Mutating a minibinder against a RES/Xre antitoxin

The target is the antitoxin of a type II RES/Xre toxin-antitoxin system from the Telluria group.

Target sequence: MVAFAGDTGELIHQMRAGTPVRAIAGVAAKLGVSEEKLFELLRLPECNMNSRIVKDDLLSPTEQDRIYRAEKVLEKALAVLEDRDAARTWLRQSNRSIGGEAPLELLDTEVGYELVMDTLGRIEYGVIS

Starting binder sequence: MLSREEAREMARQQRRRYSRSVRLSPEDEELADEPVRRLEEALDALPAGDPEGVNEAFDQFLIDWVQFRRRVR

Modelled complex:
Amino acid sequence: MVAFAGDTGELIHQMRAGTPVRAIAGVAAKLGVSEEKLFELLRLPECNMNSRIVKDDLLSPTEQDRIYRAEKVLEKALAVLEDRDAARTWLRQSNRSIGGEAPLELLDTEVGYELVMDTLGRIEYGVIS
Amino acid sequence: MLSREEAREMARQQRRRYSRSVRLSPEDEELADEPVRRLEEALDALPAGDPEGVNEAFDQFLIDWVQFRRRVR
Repeated sequence: MVAFAGDTGELIHQMRAGTPVRAIAGVAAKLGVSEEKLFELLRLPECNMNSRIVKDDLLSPTEQDRIYRAEKVLEKALAVLEDRDAARTWLRQSNRSIGGEAPLELLDTEVGYELVMDTLGRIEYGVIS
Repeated sequence: MLSREEAREMARQQRRRYSRSVRLSPEDEELADEPVRRLEEALDALPAGDPEGVNEAFDQFLIDWVQFRRRVR
């Protein structure tokens, strides 16, 4: 499964049903990072991913939330910056306007996620914080 | 992480890609060059070994570039 899709009602159903561990590879590829680096950036403890993929395990709720946030911020960054390399770089580089950490590193909290999304909105409309 | 040279090249590539997809008037060509020029000036002013400064300069380039596109769109 590549990512979360559909309207809000479908998304809520998908999240309650769970996301397979195998979806990690697709998200990491979109972000241009290894699966290990993705977990590091999202502050997730590494676990036995090969074993979990073979068993068709689901992501934990924490893993699912942070992967969802990563997908959403990437989607927004691509829409705003309209350049894949720029979006990937922006998400991985420290950013003083959001506290000096990389945007991907702020997705462990809802407040951090909201800050990243607000920052992209300010870039889109030219409002400097 | 992002070097001075990488930031410069990414900005120049973004400018070049835009020209391949959009034909601009001479006046708008000058506007399109301003974000890259400002980035290069900012990078030239940074002390050696200042990765945070490079990131800040590149972030400002991205803001400037998005605003340029909205202005000419």

All structures and binding outcomes here are computer predictions, not measurements.

1. Is valine in place of the binder's Glu52 likely to harm binding? Yes, it is likely harmful. Glu52, in the third helix, forms a salt bridge with the target's Arg96. Valine has no charge to offer, which may explain why the variant has no reliable placement on the target.

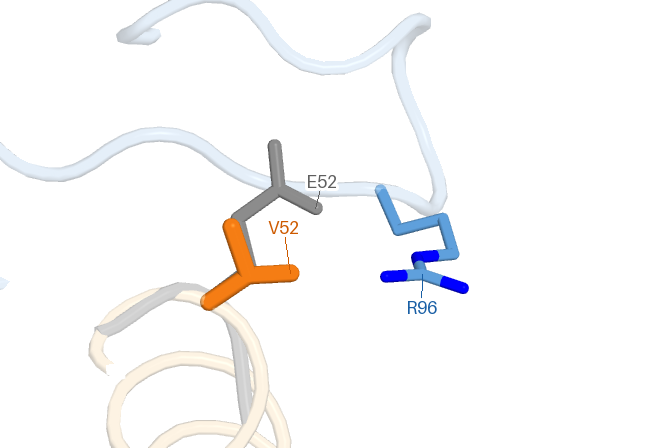
Valine in place of Glu52, overlaid on the earlier pose near Arg96, with the old side chain gray, the new one orange and target residues blue. Each close-up shows one of several predicted models, with close polar atoms joined by dashes; only those that persist from model to model count as bonds in the text.

2. Does tyrosine in place of the binder's Met1 make it stickier to the target? No, it is predicted to be less sticky. Met1, in the opening loop, only grazes the target's Gln93. The variant's docking is uncertain, and so faint an original contact does not explain the loss.

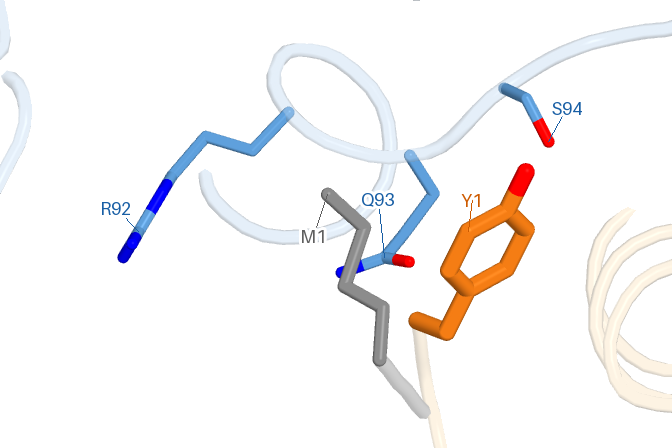
Tyrosine in place of Met1, overlaid on the earlier pose near the target's Arg92, Gln93 and Ser94.

3. Is the variant with alanine in place of Val66 worse at binding than the running best? Yes, it is predicted to be worse. The binder's Val66, in the third helix, rests against the target's Ile123 and Glu124. Alanine is probably too small to fill that space, and no dependable complex emerges.

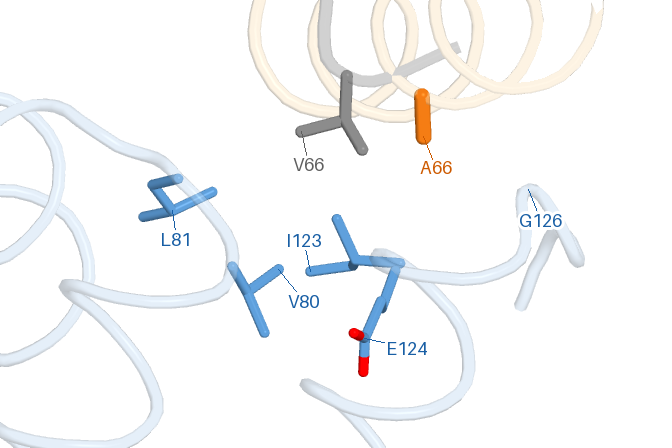
Alanine in place of Val66, with target residues including Ile123 and Glu124.

4. Is asparagine in place of the binder's Arg73 likely to hurt binding? Yes, it is likely very harmful. This last residue of the chain forms a salt bridge with the target's Glu82. Short, neutral asparagine cannot reproduce it, a plausible reason the binding position becomes uncertain.

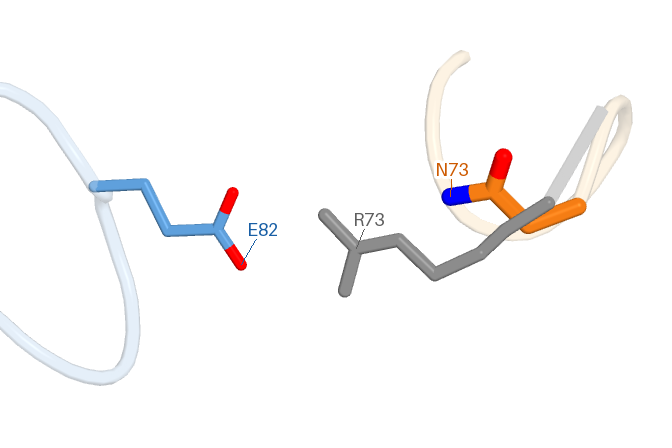
Asparagine in place of Arg73, beside the target's Glu82.

5. Does isoleucine in place of Met10 make the binder stickier? Yes, it is predicted to be stickier, and this variant becomes the running best. In the first helix, methionine lies against the target's Asp85 and Thr89. Isoleucine keeps both and adds Ala86, so its compact, branched shape seems to fit this helical surface better. The binder's Leu2, Gln14 and Arg17 also gain contacts with the target's Gln93, Leu81 and Asp85, respectively, while its Arg70 loses a hydrogen bond to the target's Glu124 backbone.

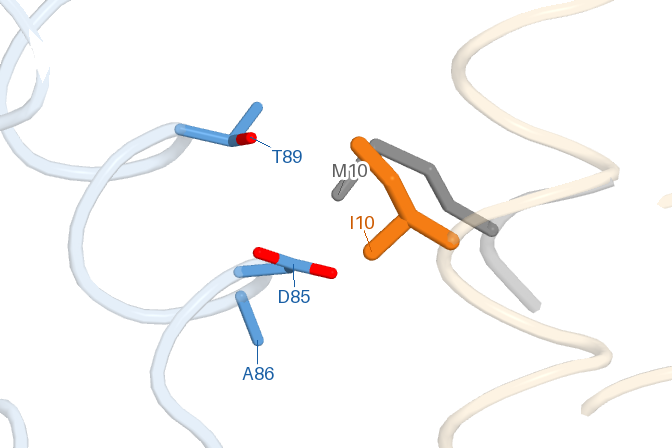
Isoleucine in place of Met10, with the target's Asp85, Ala86 and Thr89.

6. Does the variant with phenylalanine in place of Gln14 bind worse than the running best? Yes, it is predicted to be far worse. From the binder's first helix, Gln14 hydrogen-bonds to the target's Leu81 backbone and touches Asp83. A bulky nonpolar ring cannot make that bond and may crowd this polar spot. The variant has no convincing placement.

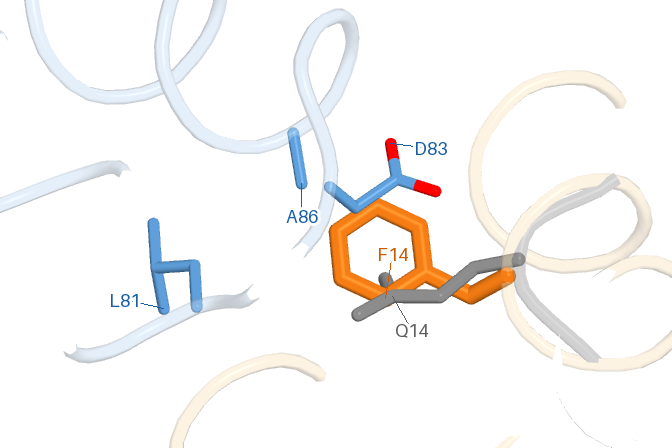
Phenylalanine in place of Gln14, overlaid on the earlier pose near the target's Leu81, Asp83 and Ala86.

7. Is alanine in place of the binder's Leu62 likely to harm binding? Yes, it is likely very harmful. Leu62, in the third helix, nestles against the target's Leu81 and Trp90. Trimming it to a methyl group presumably leaves a gap in this hydrophobic patch, and the complex can no longer be modelled with confidence.

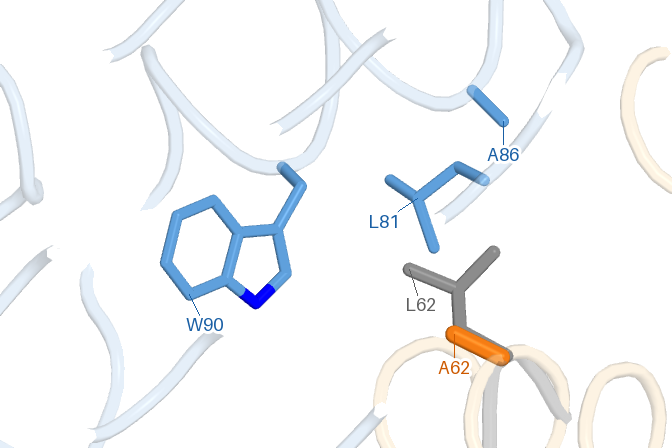
Alanine in place of Leu62, overlaid on the earlier pose near the target's Leu81, Ala86 and Trp90.

8. Does phenylalanine in place of Leu2 make the binder stickier? No, it is predicted to be less sticky. Both side chains reach from the opening loop to the target's Thr89 and Gln93, but only with leucine does the binder's backbone also hydrogen-bond to Gln93. The larger ring may shift the loop enough to break that bond.

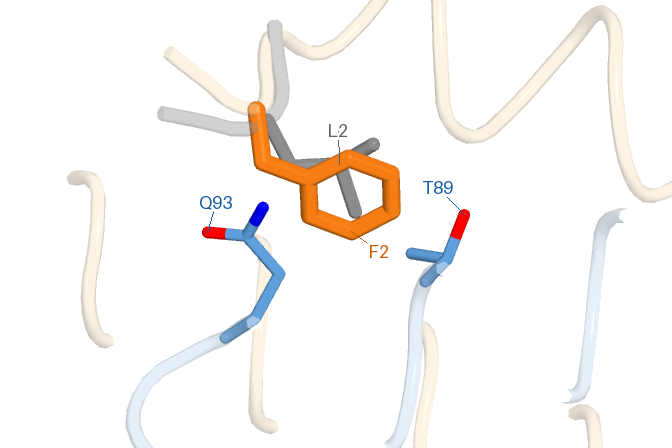
Phenylalanine in place of Leu2, with the target's Thr89 and Gln93.

9. Is the variant with leucine in place of Ile10 a worse binder than the running best? Yes, it is predicted to be worse. Isoleucine touches the target's Asp85, Ala86 and Thr89, whereas leucine retains only Thr89. The two are isomers, so isoleucine's advantage probably lies in branching closer to the backbone, which methionine also lacks.

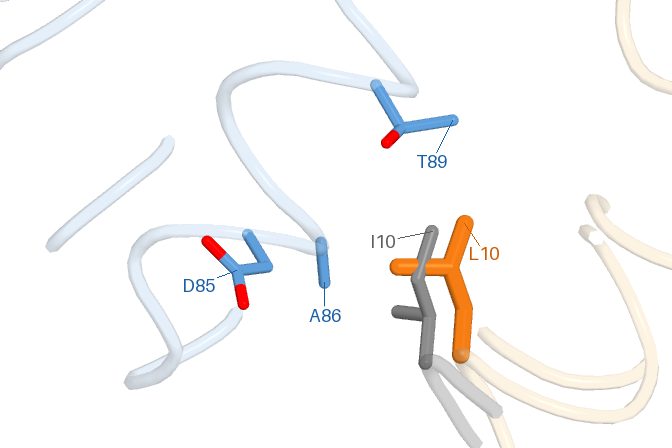
Leucine in place of Ile10, with the target's Asp85, Ala86 and Thr89.

10. Is glutamine in place of the binder's Asn55 likely to hurt binding? Yes, it is likely very harmful. Asn55, in the third helix, hydrogen-bonds to both the backbone and the side chain of Ser94, in a target loop. Glutamine offers the same amide one carbon farther out, yet gives no trustworthy docking, suggesting that these bonds need an exact reach.

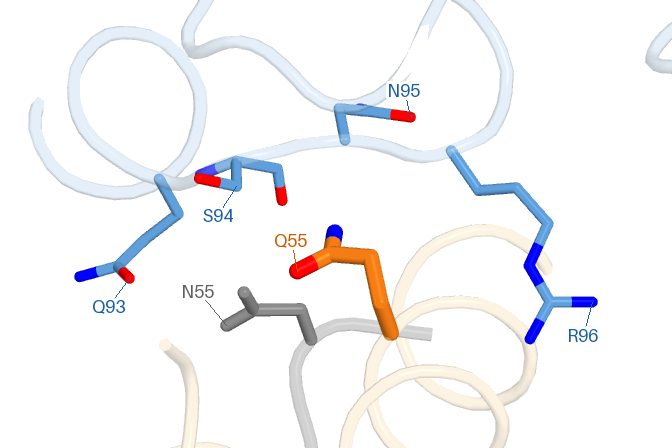
Glutamine in place of Asn55, beside the target's Gln93, Ser94, Asn95 and Arg96.

11. Does leucine in place of Phe58 make the binder stickier? No, it is predicted to be much less sticky. The ring of Phe58 extends from the third helix onto the target's Thr89. Leucine is also hydrophobic but leaves the placement in doubt, so the ring's size or flat face appears to matter.

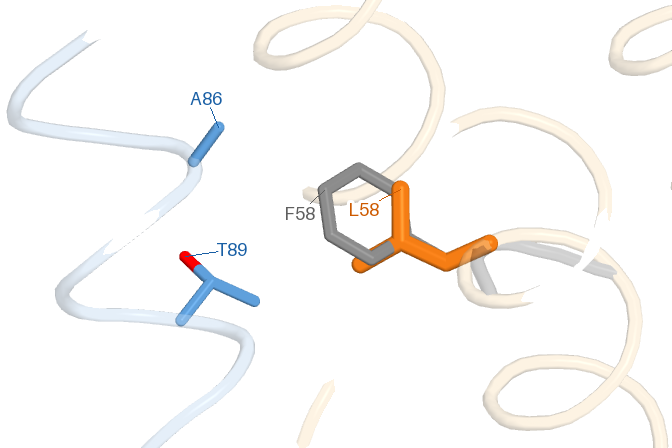
Leucine in place of Phe58, overlaid on the earlier pose near the target's Ala86 and Thr89.

12. Does the variant with asparagine in place of Arg69 bind worse than the running best? Yes, it is predicted to be far worse. Late in the binder's third helix, Arg69 hydrogen-bonds to the target's Val80 backbone and lies along Glu82, forming a salt bridge with it. Asparagine probably lacks the length and charge for these roles, and no reliable complex results.

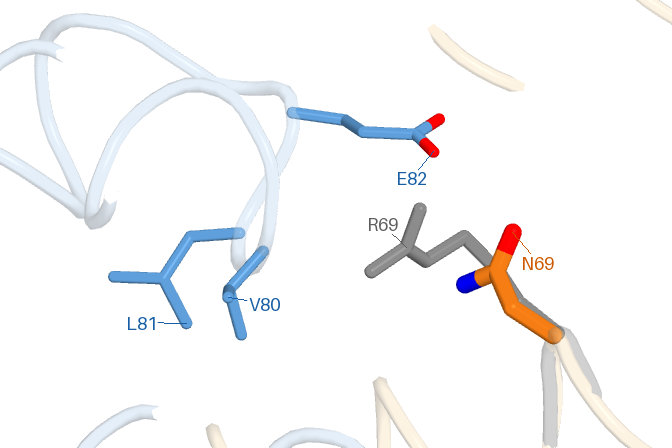
Asparagine in place of Arg69, overlaid on the earlier pose near the target's Val80, Leu81 and Glu82.

13. Is aspartate in place of the binder's Glu56 likely to harm binding? No, it is likely beneficial, and the mutation is carried forward. Either acid, from the third helix, touches the target's Arg96 and forms a salt bridge with it. Elsewhere, the binder's Arg70 regains its bond to the target's Glu124 backbone, while the binder's Asp59 and Ile63 lose contacts with the target's Asn95 and Ile123, respectively. These exchanges do not clearly explain the gain.

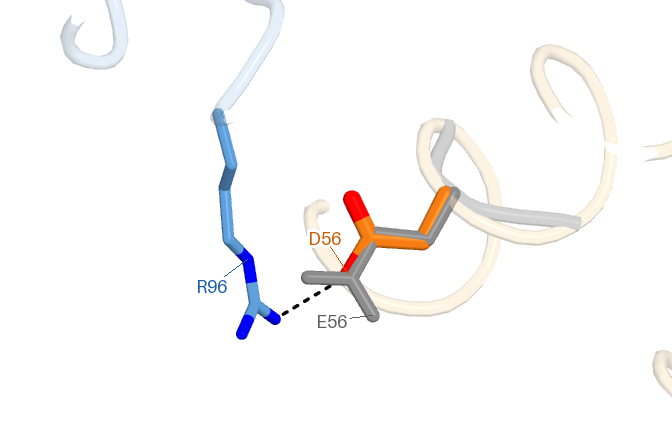
Aspartate in place of Glu56, with the target's Arg96.

14. Does asparagine in place of Asp56 make the binder stickier? No, it is predicted to be much less sticky. Asparagine has nearly the same shape but cannot form the salt bridge with the target's Arg96, and the docking becomes uncertain. Since both acids support that bridge, negative charge looks like the requirement here.

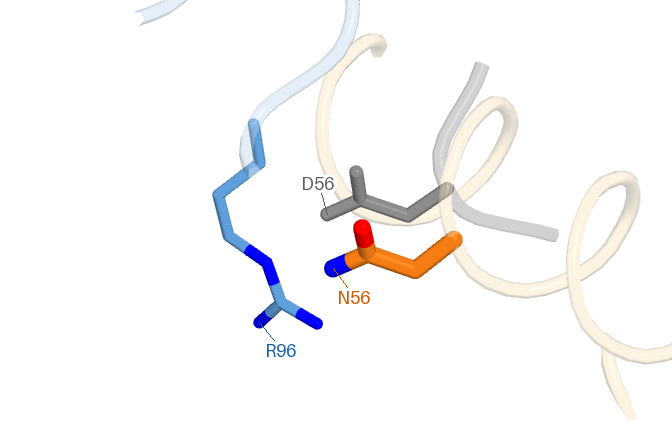
Asparagine in place of Asp56, with the target's Arg96.

15. Is the variant with tyrosine in place of Glu52 a worse binder than the running best? Yes, it is predicted to be far worse. In the running best, Glu52 hydrogen-bonds to the target's Ser94; tyrosine leans on Arg96 instead. The binder's Asn55 also loses a bond to Ser94, and its Ile10 leaves the target's Ala86, although its Asp59 regains the bond to the target's Asn95. Together with the valine result, this suggests that the polar target loop favors a carboxylate here.

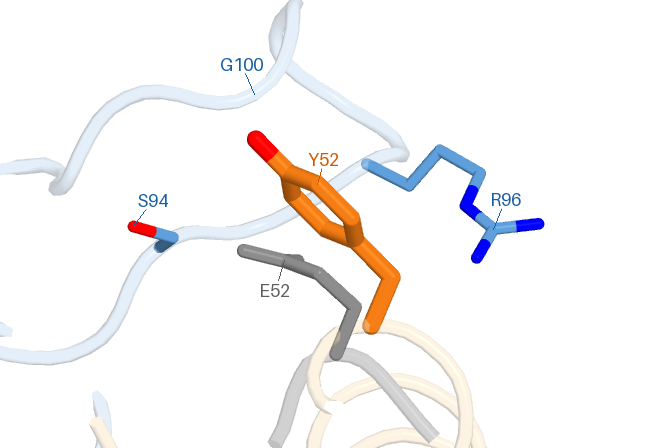
Tyrosine in place of Glu52, with the target's Ser94, Arg96 and Gly100.

16. Is glycine in place of the binder's Gln13 likely to hurt binding? No, it is likely beneficial, and this variant becomes the running best. Neither residue at this first-helix position keeps steady contact with the target, so the contacts leave the gain unexplained. Glycine usually destabilizes helices, which argues against drawing a general rule.

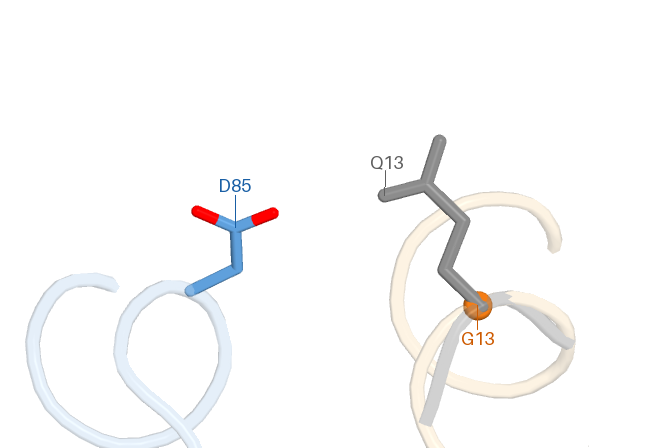
Glycine in place of Gln13, near the target's Asp85.

17. Does histidine in place of Asp59 make the binder stickier? Yes, it is predicted to be stickier, and the mutation is kept. From the third helix, aspartate merely brushes the target's Trp90 and Asn95. Histidine hydrogen-bonds to Trp90, Asn95 and Ser97 and rests against Ile123. Its ring can donate and accept hydrogen bonds while offering a flat packing surface, which seems to suit this partly polar site. The binder's Asp56 loses its packing against the target's Arg96 but keeps the salt bridge.

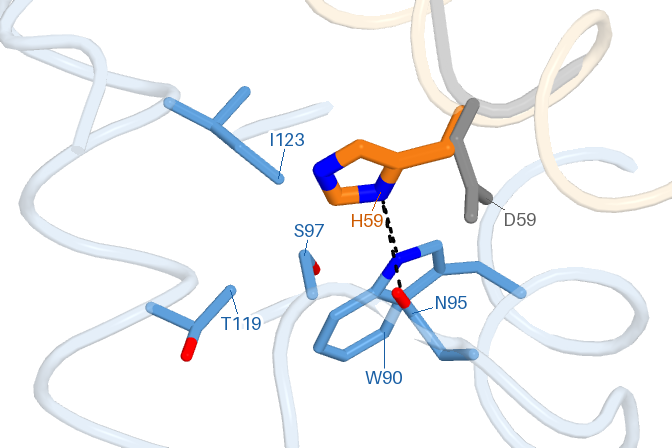
Histidine in place of Asp59, with the target's Trp90, Asn95, Ser97, Thr119 and Ile123.

18. Does the variant with histidine in place of Asn55 bind worse than the running best? Yes, it is predicted to be far worse. Histidine gives up the hydrogen bonds to the target's Ser94 and lies against Asn95. The binder's Leu2 and Phe58 lose the target's Thr89, and its Ile10 loses the target's Asp85. New contacts from the binder's Arg17, Ile63 and Val66 apparently do not compensate, and the larger side chain may be shifting the whole interface.

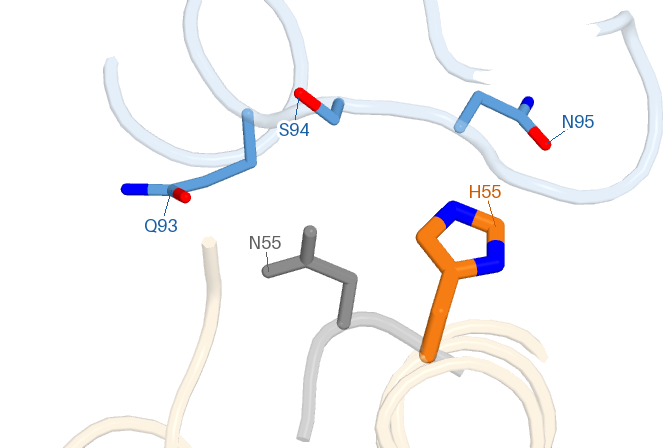
Histidine in place of Asn55, with the target's Gln93, Ser94 and Asn95.

19. Is tyrosine in place of the binder's Asn55 likely to harm binding? Yes, it is likely very harmful. Tyrosine trades the bonds to the target's Ser94 for a hydrogen bond to Trp90 and contact with Asn95. The binder's Met1, Ile63 and Val66 gain contacts, but its Leu2 and Ile10 lose some, and its Asp56 loses the salt bridge to the target's Arg96. As with glutamine and histidine, a side chain larger than asparagine seems to fit poorly.

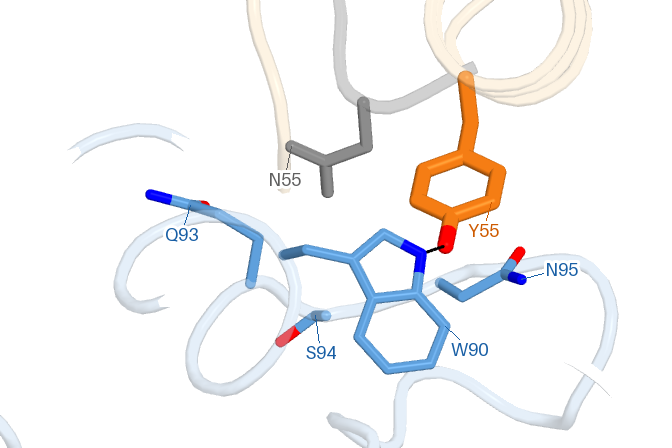
Tyrosine in place of Asn55, with the target's Trp90, Gln93, Ser94 and Asn95.

The best design overall is variant 17, which carries Ile10, Gly13, Asp56 and His59. It has a confidently modelled interface and is predicted to bind far better than the starting binder.

Final binder sequence: MLSREEAREIARGQRRRYSRSVRLSPEDEELADEPVRRLEEALDALPAGDPEGVNDAFHQFLIDWVQFRRRVR

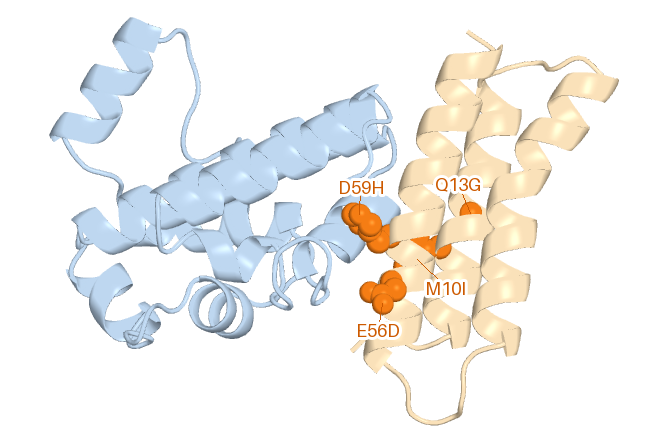
The final complex, with the target pale blue, the binder pale orange and side chains that differ from the start as orange spheres.

Against this target, the predictions favor well-fitted hydrophobic side chains: the binder's Ile10 and Phe58 around the target's Thr89, Leu62 against the target's Leu81 and Trp90, and Val66 against the target's Ile123 and Glu124. Facing the target loop from Gln93 to Ser97, they favor leucine at binder position 2, glutamate at 52 and asparagine at 55 for Ser94, aspartate at 56 for Arg96, and histidine at 59 for combined hydrogen bonding and packing. Near the target's Leu81 and Glu82, they favor a hydrogen-bonding glutamine at binder position 14 and long, positive arginines at 69 and 73. Glycine at 13 is preferred for no evident reason.

The predictions argue against shrinking binder positions 58, 62 or 66, removing the charge at 52, 56, 69 or 73, putting aromatic rings at 1, 2 or 14, and enlarging Asn55.